How can a small helical protein hold on to a surface that mixes oily side chains with charged and polar ones? Covering nonpolar groups sheds water favorably, but a polar group buried without a partner carries a cost. The site here, on a bacterial nucleoside 2-deoxyribosyltransferase, presents both kinds across its helices and loops.

Target sequence: MEDKGTPKVYLAVPIVNYYDSEITSLLGKILTDLGFEISSPWVLSGKDVGKTPEEIFFRDINAVKDSDILLAEISKPSHGVGMEVMQAYVSKKRIILVAREDSNISFLVRGIPGAILVEYSDYVDLEGKLRKILKEMTLL

The starting binder, 89 residues long: MTYEEFLKKFARILYETDEKLEEAIENAEDEEEKARREDAWAESEEQGAVIFLTAAELEENSDSDSPEFKEALDQLIEVIEAVIDILLQ

Predicted starting complex, target first:
Amino acid sequence: MEDKGTPKVYLAVPIVNYYDSEITSLLGKILTDLGFEISSPWVLSGKDVGKTPEEIFFRDINAVKDSDILLAEISKPSHGVGMEVMQAYVSKKRIILVAREDSNISFLVRGIPGAILVEYSDYVDLEGKLRKILKEMTLL
Amino acid sequence: MTYEEFLKKFARILYETDEKLEEAIENAEDEEEKARREDAWAESEEQGAVIFLTAAELEENSDSDSPEFKEALDQLIEVIEAVIDILLQ
């Protein structure tokens, strides 16, 4: 019986404003520990060097289309993350949204059919919930 | 315009809007003006996401070579430009 291949996850986090290297590193570690390929590795470094905004945006949108799952941290607003989530929805990707419990999450993203919203109180809570959801997705 | 041209122009508009709003927040004279400018940033983000969603749904569900699709993308650029003009006043 053949595996379906390594699932690809687009990790969507704010880079320009509100970049949080601690949560980004945690999410990246969870994904790699569970055997996912990260289709957006540039977010782990936190900066894009030598690229125009157009080049970044086009690269990012195409990487979302090329992924199986979008995992987005949405506690703070971000133009890039919002558009990446919308692209994942239109492209019929599986969507996981993680947000702090005290976040004011936009009504648009809360209404995405089939998206999984993971609200968390701290990083231990986030990790436990997210690992369970991701393990269940790999049984497909 | 083509969808590729739309994406490039849309990204440029939002990048420039981020820079203008960041500067405006830094230059706010008091906490009320800062809060108003932060609210404008959040509104710009949501409106940008709505307009992008509209364009992305059209691209996924339309003949990308059709004149109607290309004209719709032109109109969406006009809409985001008008929205940003209002928010930056």
């Amino acid at each position: 019986m053949e595996d379906k291949g390594t699932p690809k996850v687009y990790l969507a986090v704010p880079i320009v404003n509100y970049y949080d290297s601690e949560i980004t590193s945690l999410l990246g570690k969870i994904l790699t520990d569970l055997g996912f390929e990260i289709s957006s590795p540039w977010v782990l470094s936190g900066k894009d060097v030598g690229k125009t905004p157009e080049e970044i945006f086009f690269r990012d949108i195409n990487a979302v289309k090329d992924s199986d799952i979008l995992l987005a941290e949405i506690s703070k607003p971000s133009h890039g993350v919002g558009m990446e989530v919308m692209q994942a929805y239109v492209s019929k990707k599986r969507i996981i949204l993680v947000a702090r419990e005290d976040s004011n999450i936009s009504f648009l993203v809360r209404g995405i059919p089939g998206a999984i919203l993971v609200e968390y109180s701290d990083y231990v809570d986030l990790e436990g919930k997210l690992r369970k959801i991701l393990k269940e997705m790999t049984l497909l | 315009m083509t969808y590729e041209e739309f994406l490039k122009k849309f990204a440029r508009i939002l990048y420039e809007t981020d820079e203008k709003l960041e500067e405006a927040i830094e230059n706010a004279e008091d906490e009320e003006e800062k809060a108003r400018r932060e609210d404008a940033w959040a509104e710009s983000e949501e409106q940008g996401a709505v307009i992008f969603l509209t364009a992305a749904e059209l691209e996924e569900n339309s003949d990308s070579d059709s004149p109607e699709f290309k004209e719709a993308l032109d109109q969406l650029i006009e809409v985001i430009e008008a929205v940003i003009d209002i928010l930056l006043q």

All structures and outcomes here come from computation, and none has been measured. Each round mutates the working design, the best binder so far. Mutated residues belong to the binder, and the residues they touch belong to the target.

## Round 1: Position 48

Gly48, in the binder's second helix, makes no steady contact with the target. What does Gly48→Ala do?

Predicted affinity increases sharply, and this becomes the working design. The new methyl group only grazes His79 and Met83, so the gain may owe more to alanine steadying the helix than to packing.

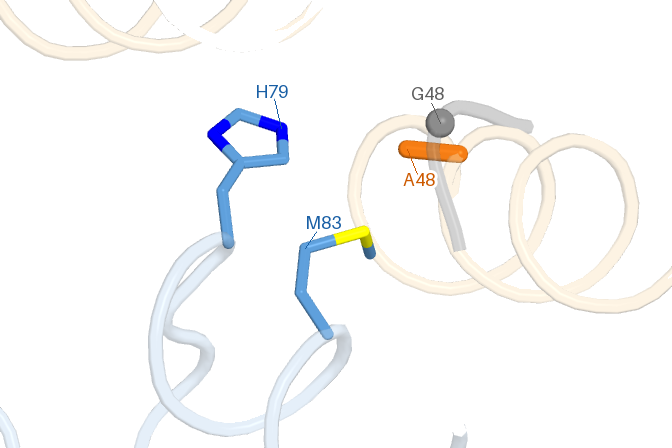
Gly48→Ala near the target's His79 and Met83, with old side chains in gray, new ones in orange and target residues in blue. The close-ups each come from a single predicted structure, whose polar contacts are dashed; the text counts only contacts that most of the models share.

## Round 2: Position 53

Leu53, also in the second helix, rests against Met86 and Tyr89. How does Leu53→Met fare?

It is predicted to weaken binding, so leucine stays. Methionine reaches the same partners, and the contacts leave the decline unexplained. Its more flexible chain may cost more to hold in place.

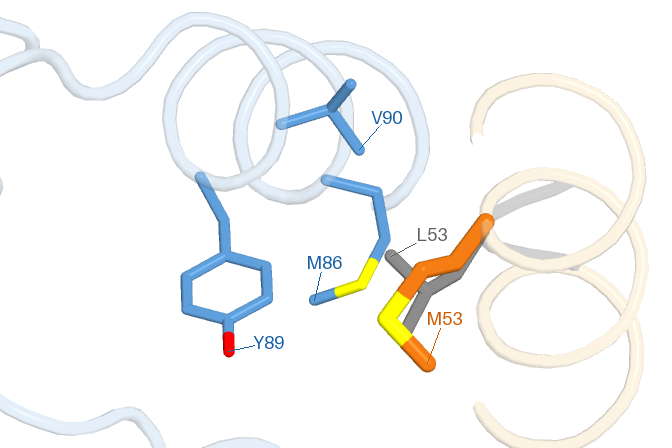
Leu53→Met beside the target's Met86, Tyr89 and Val90.

## Round 3: Position 18

In the first helix, Asp18 lies against His79 and hydrogen-bonds to it. What follows from Asp18→Tyr?

Predicted affinity is far lower, and the mutation is dropped. The binder no longer docks in a reliable position. A bulky ring probably cannot reproduce the short carboxylate's bond to the histidine.

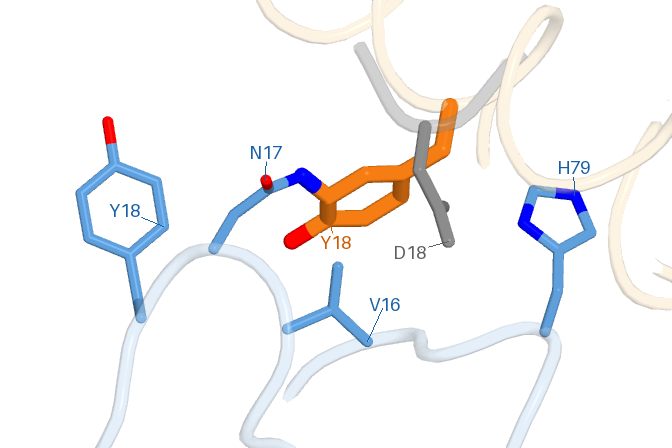
The binder's Asp18→Tyr with the target's Val16, Asn17, Tyr18 and His79.

## Round 4: Position 11

Ala11, in the first helix, sits against Phe57. What is the effect of Ala11→His?

The change is predicted to diminish binding severely, and alanine remains. No trustworthy arrangement of the complex emerges, which suggests that this spot has too little room for a ring.

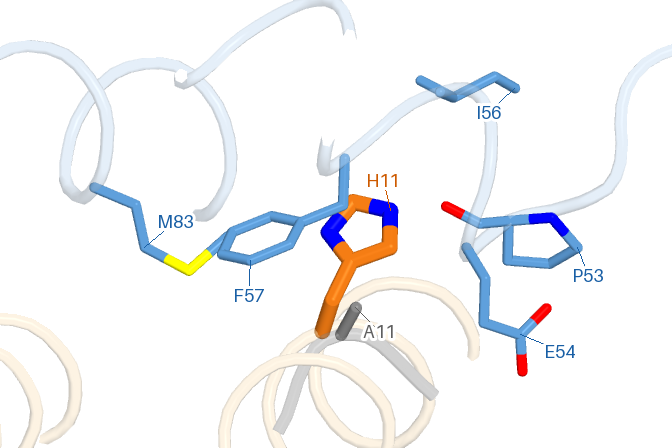
Ala11→His among the target's Pro53, Glu54, Phe57 and Met83.

## Round 5: Positions 11 and 14

Ala11 touches Phe57, while Leu14, a turn along, covers His79 and Met83. What happens with Ala11→Phe and Leu14→Asn together?

Predicted affinity decreases steeply, and neither is kept. The binder's placement is again uncertain. Crowding at position 11 would fit the histidine result, but losing leucine's nonpolar cover could also be responsible.

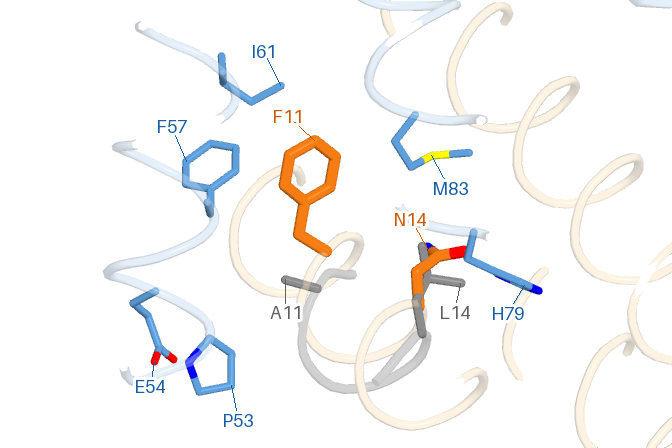
Ala11→Phe and Leu14→Asn near the target's Phe57, His79 and Met83.

## Round 6: Positions 17 and 42

In the working design, Thr17 of the first helix meets His79, and Ala42 of the second meets Pro77. How do Thr17→Tyr and Ala42→Gln compare?

Predicted affinity is lower, so both are discarded. Tyrosine still touches His79, glutamine just brushes Asn104, and the binder's Asp18 loses its packing against His79. The ring may disturb that neighbor, though the two mutations cannot be separated.

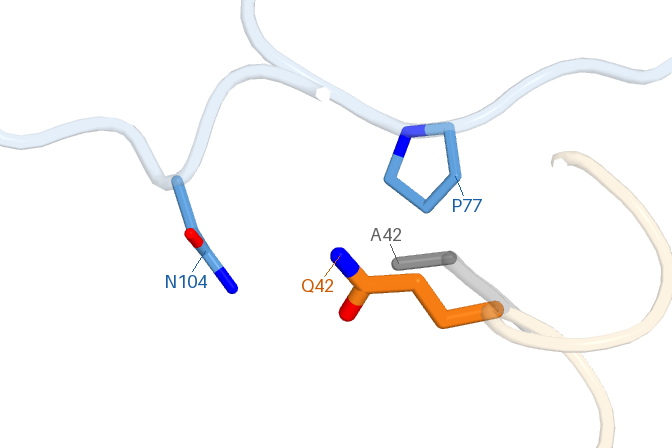
Ala42→Gln beside the target's Pro77 and Asn104.

## Round 7: Position 53

Leu53 still lies against Met86 and Tyr89. What does Leu53→Ser bring?

Serine is predicted to weaken binding greatly and is not adopted. It keeps Met86 but no longer reaches Tyr89. With the methionine result, this suggests that both nonpolar bulk and leucine's particular shape matter.

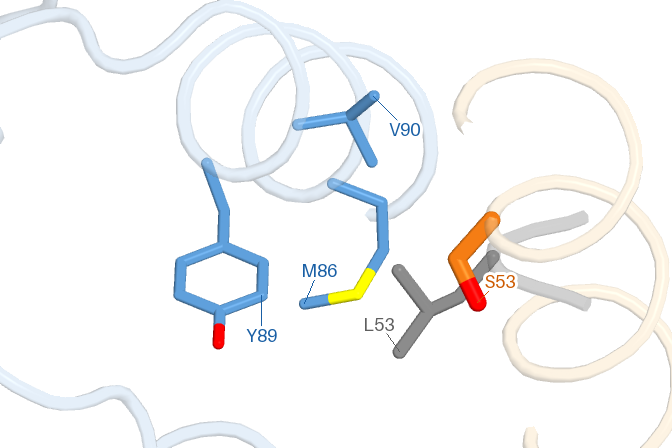
Leu53→Ser with the target's Met86, Tyr89 and Val90.

## Round 8: Position 49

Ala49, in the second helix, is only lightly in touch with Gly82, Met83, Met86 and Leu108. What comes of Ala49→Met?

The mutation is predicted to boost binding and joins the working design. Methionine presses against those residues and extends to Val109, while the binder's Ala48 settles onto Met83. The long side chain appears to fill a nonpolar hollow that alanine leaves open.

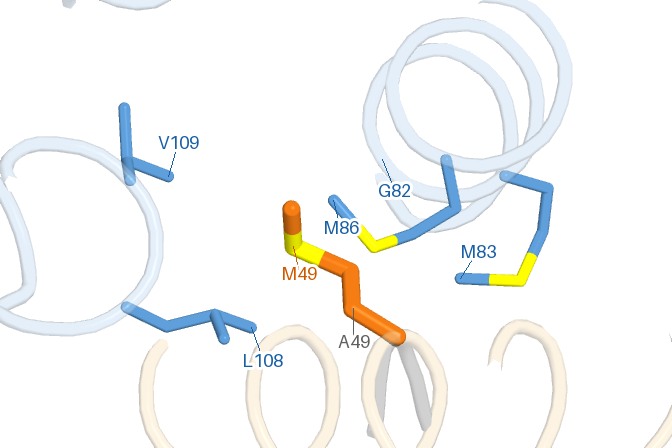
Ala49→Met among the target's Gly82, Met83, Met86, Leu108 and Val109.

## Round 9: Positions 10 and 11

Phe10, in the first helix, leans on Met83, and Ala11 on Phe57. How does the design respond to Phe10→Val and Ala11→Pro?

Predicted affinity decreases, and the pair is set aside. Valine hardly reaches Met83. Proline touches Pro53, Glu54 and Phe57, but lacks the backbone NH that a helix uses for hydrogen bonding. Lost packing, a strained helix or both could explain the decline.

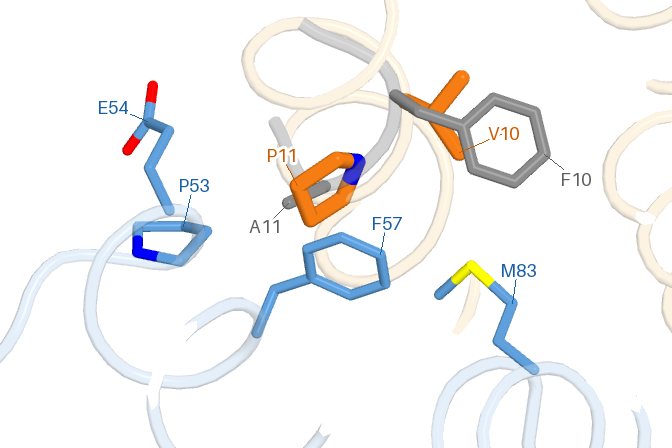
Phe10→Val and Ala11→Pro near the target's Pro53, Glu54, Phe57 and Met83.

## Round 10: Position 49

Met49 now contacts Gly82, Met83, Met86, Leu108 and Val109. What does Met49→Val change?

Predicted affinity is much lower, so methionine stays. Valine retains the other partners but falls short of Val109, and the binder's Ala48 loses its packing on Met83. Being nonpolar seems insufficient here without length, and valine's branching also suits a helix poorly.

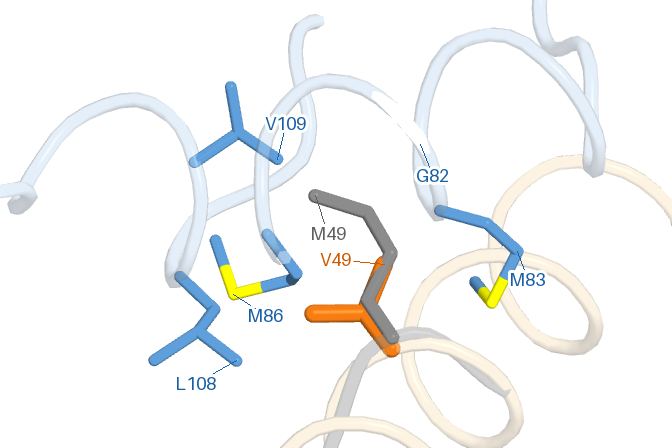
Met49→Val with the target's Gly82, Met83, Met86, Leu108 and Val109.

## Round 11: Positions 8 and 22

Along the first helix, Lys8 lies against Glu54 and Glu22 against Asn17. What results from Lys8→Arg with Glu22→Ala?

Together they are predicted to strengthen binding, and both are carried forward. Arginine keeps Glu54 and adds Phe58, while alanine still touches Asn17. Elsewhere, the binder's Glu38 gains a hydrogen bond to the target's Tyr18 and a salt bridge with its Lys76. These additions may explain the gain, but neither mutation can be credited alone.

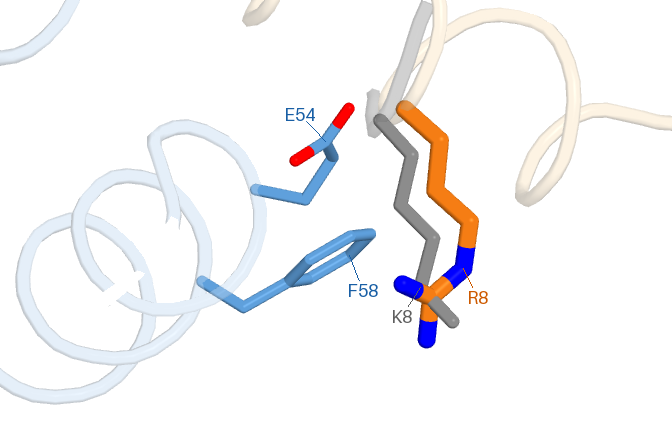
Lys8→Arg beside the target's Glu54 and Phe58.

## Round 12: Positions 12 and 17

Arg12, in the first helix, lies along Pro53 and forms a salt bridge with Glu54, while Thr17 touches His79. What do Arg12→Ser and Thr17→Phe do?

The pair is predicted to diminish binding markedly and is dropped. Serine only skims Pro53 and Glu54, with no salt bridge. Phenylalanine keeps His79, but the binder's Glu45 loses its hydrogen bond to the Gly82 backbone. Either mutation could contribute.

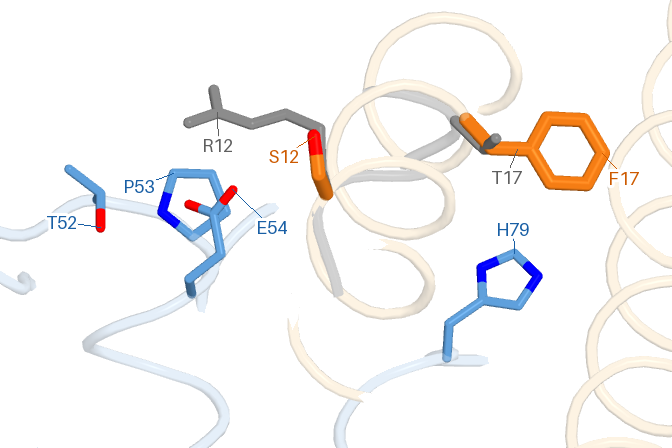
Arg12→Ser and Thr17→Phe near the target's Pro53, Glu54 and His79.

## Round 13: Positions 45 and 46

In the second helix, Glu45 nestles against Pro77, Ser78, His79 and Gly82, hydrogen-bonding to the backbone of Ser78 and Gly82. Glu46 touches Ser106 and Leu108. How do Glu45→Lys and Glu46→Gln fare?

Predicted affinity decreases greatly, and both glutamates stay. Lysine touches Pro77 and His79 without those bonds, and glutamine has no lasting contact. A carboxylate can accept hydrogen bonds from backbone NH groups and lysine's charged tip cannot, a likely cause, although position 46 may share in the loss.

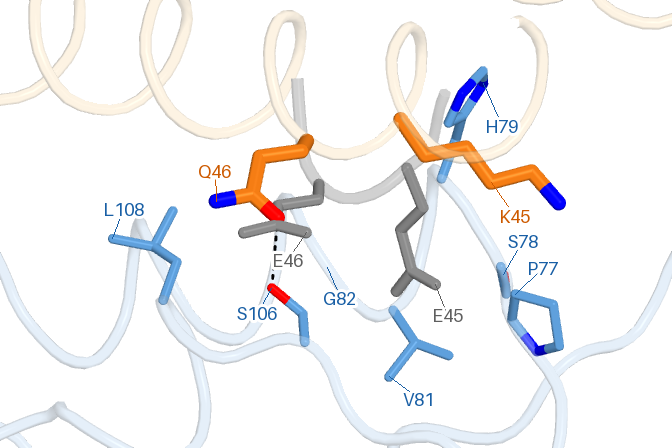
Glu45→Lys and Glu46→Gln with the target's Pro77, Ser78, His79, Gly82, Ser106 and Leu108.

## Round 14: Positions 42 and 56

Ala42 now scarcely reaches Pro77, and Ala56, farther along the second helix, rests on Val90. What follows from Ala42→Ile and Ala56→Gln?

Predicted affinity is higher, and both enter the working design. Isoleucine fits against Pro77 and Asn104, while glutamine keeps Val90 and hydrogen-bonds to Gln87. The binder's Asp39 also bonds to Asn104, and its Asp18 to the His79 backbone. The longer side chains probably extend the interface, though their separate contributions are unknown.

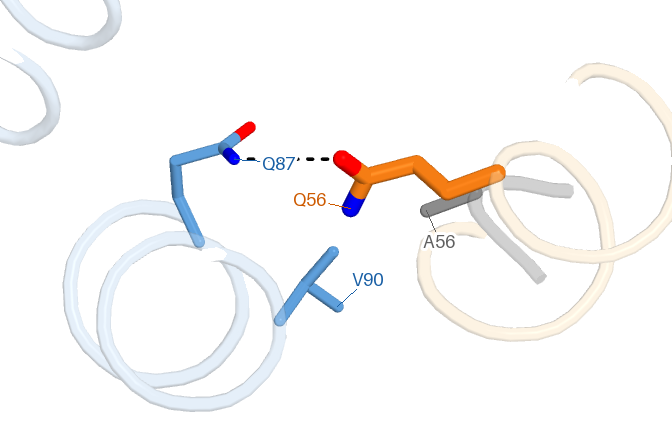
Ala56→Gln beside the target's Gln87 and Val90.

## Round 15: Positions 49 and 52

Met49 lies among Gly82, Met83, Val85, Met86, Leu108 and Val109. A turn away, Phe52 spans Phe57, Ile61, Met83, Met86 and Gln87. What is the effect of Met49→Ser with Phe52→Leu?

They are predicted to weaken binding substantially, and neither is retained. Serine touches only Met86, and leucine only Met83. Shrinking both side chains probably leaves the nonpolar center poorly filled.

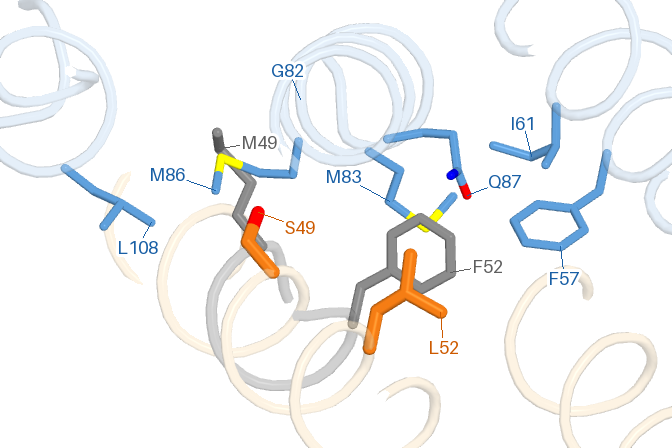
Met49→Ser and Phe52→Leu among the target's Phe57, Ile61, Met83, Met86 and Leu108.

## Round 16: Position 12

Arg12 still rests on Pro53 and pairs with Glu54. What does Arg12→Glu do by itself?

Predicted affinity is far lower, so arginine remains. Glutamate just grazes Pro53, and the salt bridge is gone. Repulsion from Glu54 is plausible, and the earlier serine variant is also consistent with a need for a long, positive side chain.

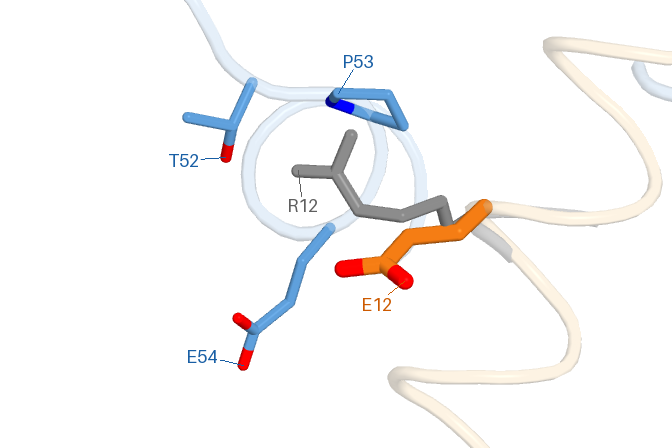
Arg12→Glu near the target's Thr52, Pro53 and Glu54.

## Round 17: Positions 7 and 52

Leu7, in the first helix, lies against Phe57 and Phe58, while Phe52 contacts Phe57, Ile61, Met83, Met86 and Gln87. What comes of Leu7→Asn and Phe52→Gln?

The pair is predicted to diminish binding and is left out. Asparagine still meets both rings. Glutamine touches Met83 and Met86 and hydrogen-bonds to the Met83 backbone, but loses Phe57, Ile61 and Gln87. The new bond probably cannot repay placing polar amides against this oily surface.

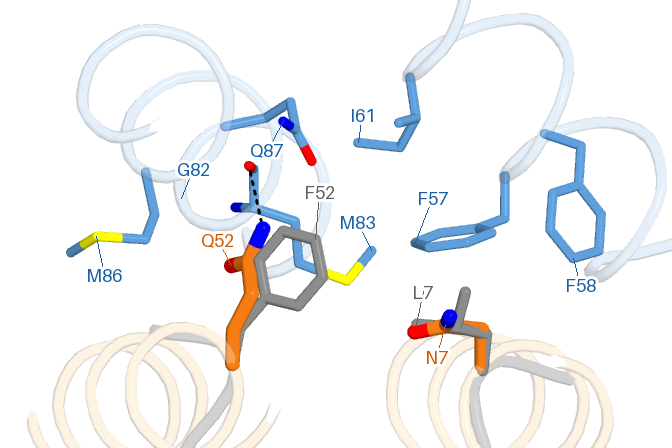
Leu7→Asn and Phe52→Gln with the target's Phe57, Phe58, Ile61, Met83, Met86 and Gln87.

## What the predictions favor

The best design is the one from round 14, carrying Lys8→Arg, Glu22→Ala, Ala42→Ile, Gly48→Ala, Ala49→Met and Ala56→Gln. Its predicted affinity is far higher than that of the starting binder, and its interface is modelled with confidence.

Final sequence: MTYEEFLRKFARILYETDEKLAEAIENAEDEEEKARREDAWIESEEQAMVIFLTAQELEENSDSDSPEFKEALDQLIEVIEAVIDILLQ

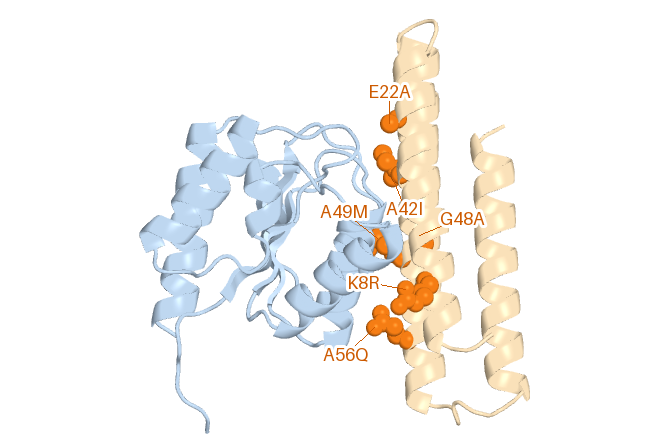
The final complex, with the target in pale blue, the binder in pale orange and side chains that differ from the start as orange spheres.

The predictions favor close nonpolar packing over the target's Phe57, Met83, Met86 and Leu108. On the binder, that means a long methionine at 49, leucine at 53, and small alanines at 11 and 48. Paired mutations also support keeping Leu7, Phe10, Leu14 and Phe52.

Around that center, they favor matched polar partners: the binder's Arg12 for the target's Glu54, Asp18 for His79, and probably Glu45 for the backbone of Ser78 and Gly82. The binder's Arg8 with Ala22, and Ile42 with Gln56, are favored as pairs.

The changes to avoid, by these predictions, are rings at binder positions 11 and 18 and possibly 17, charge reversal at 12 and probably 45, and shorter or polar replacements for the large side chains at 49, 52 and 53.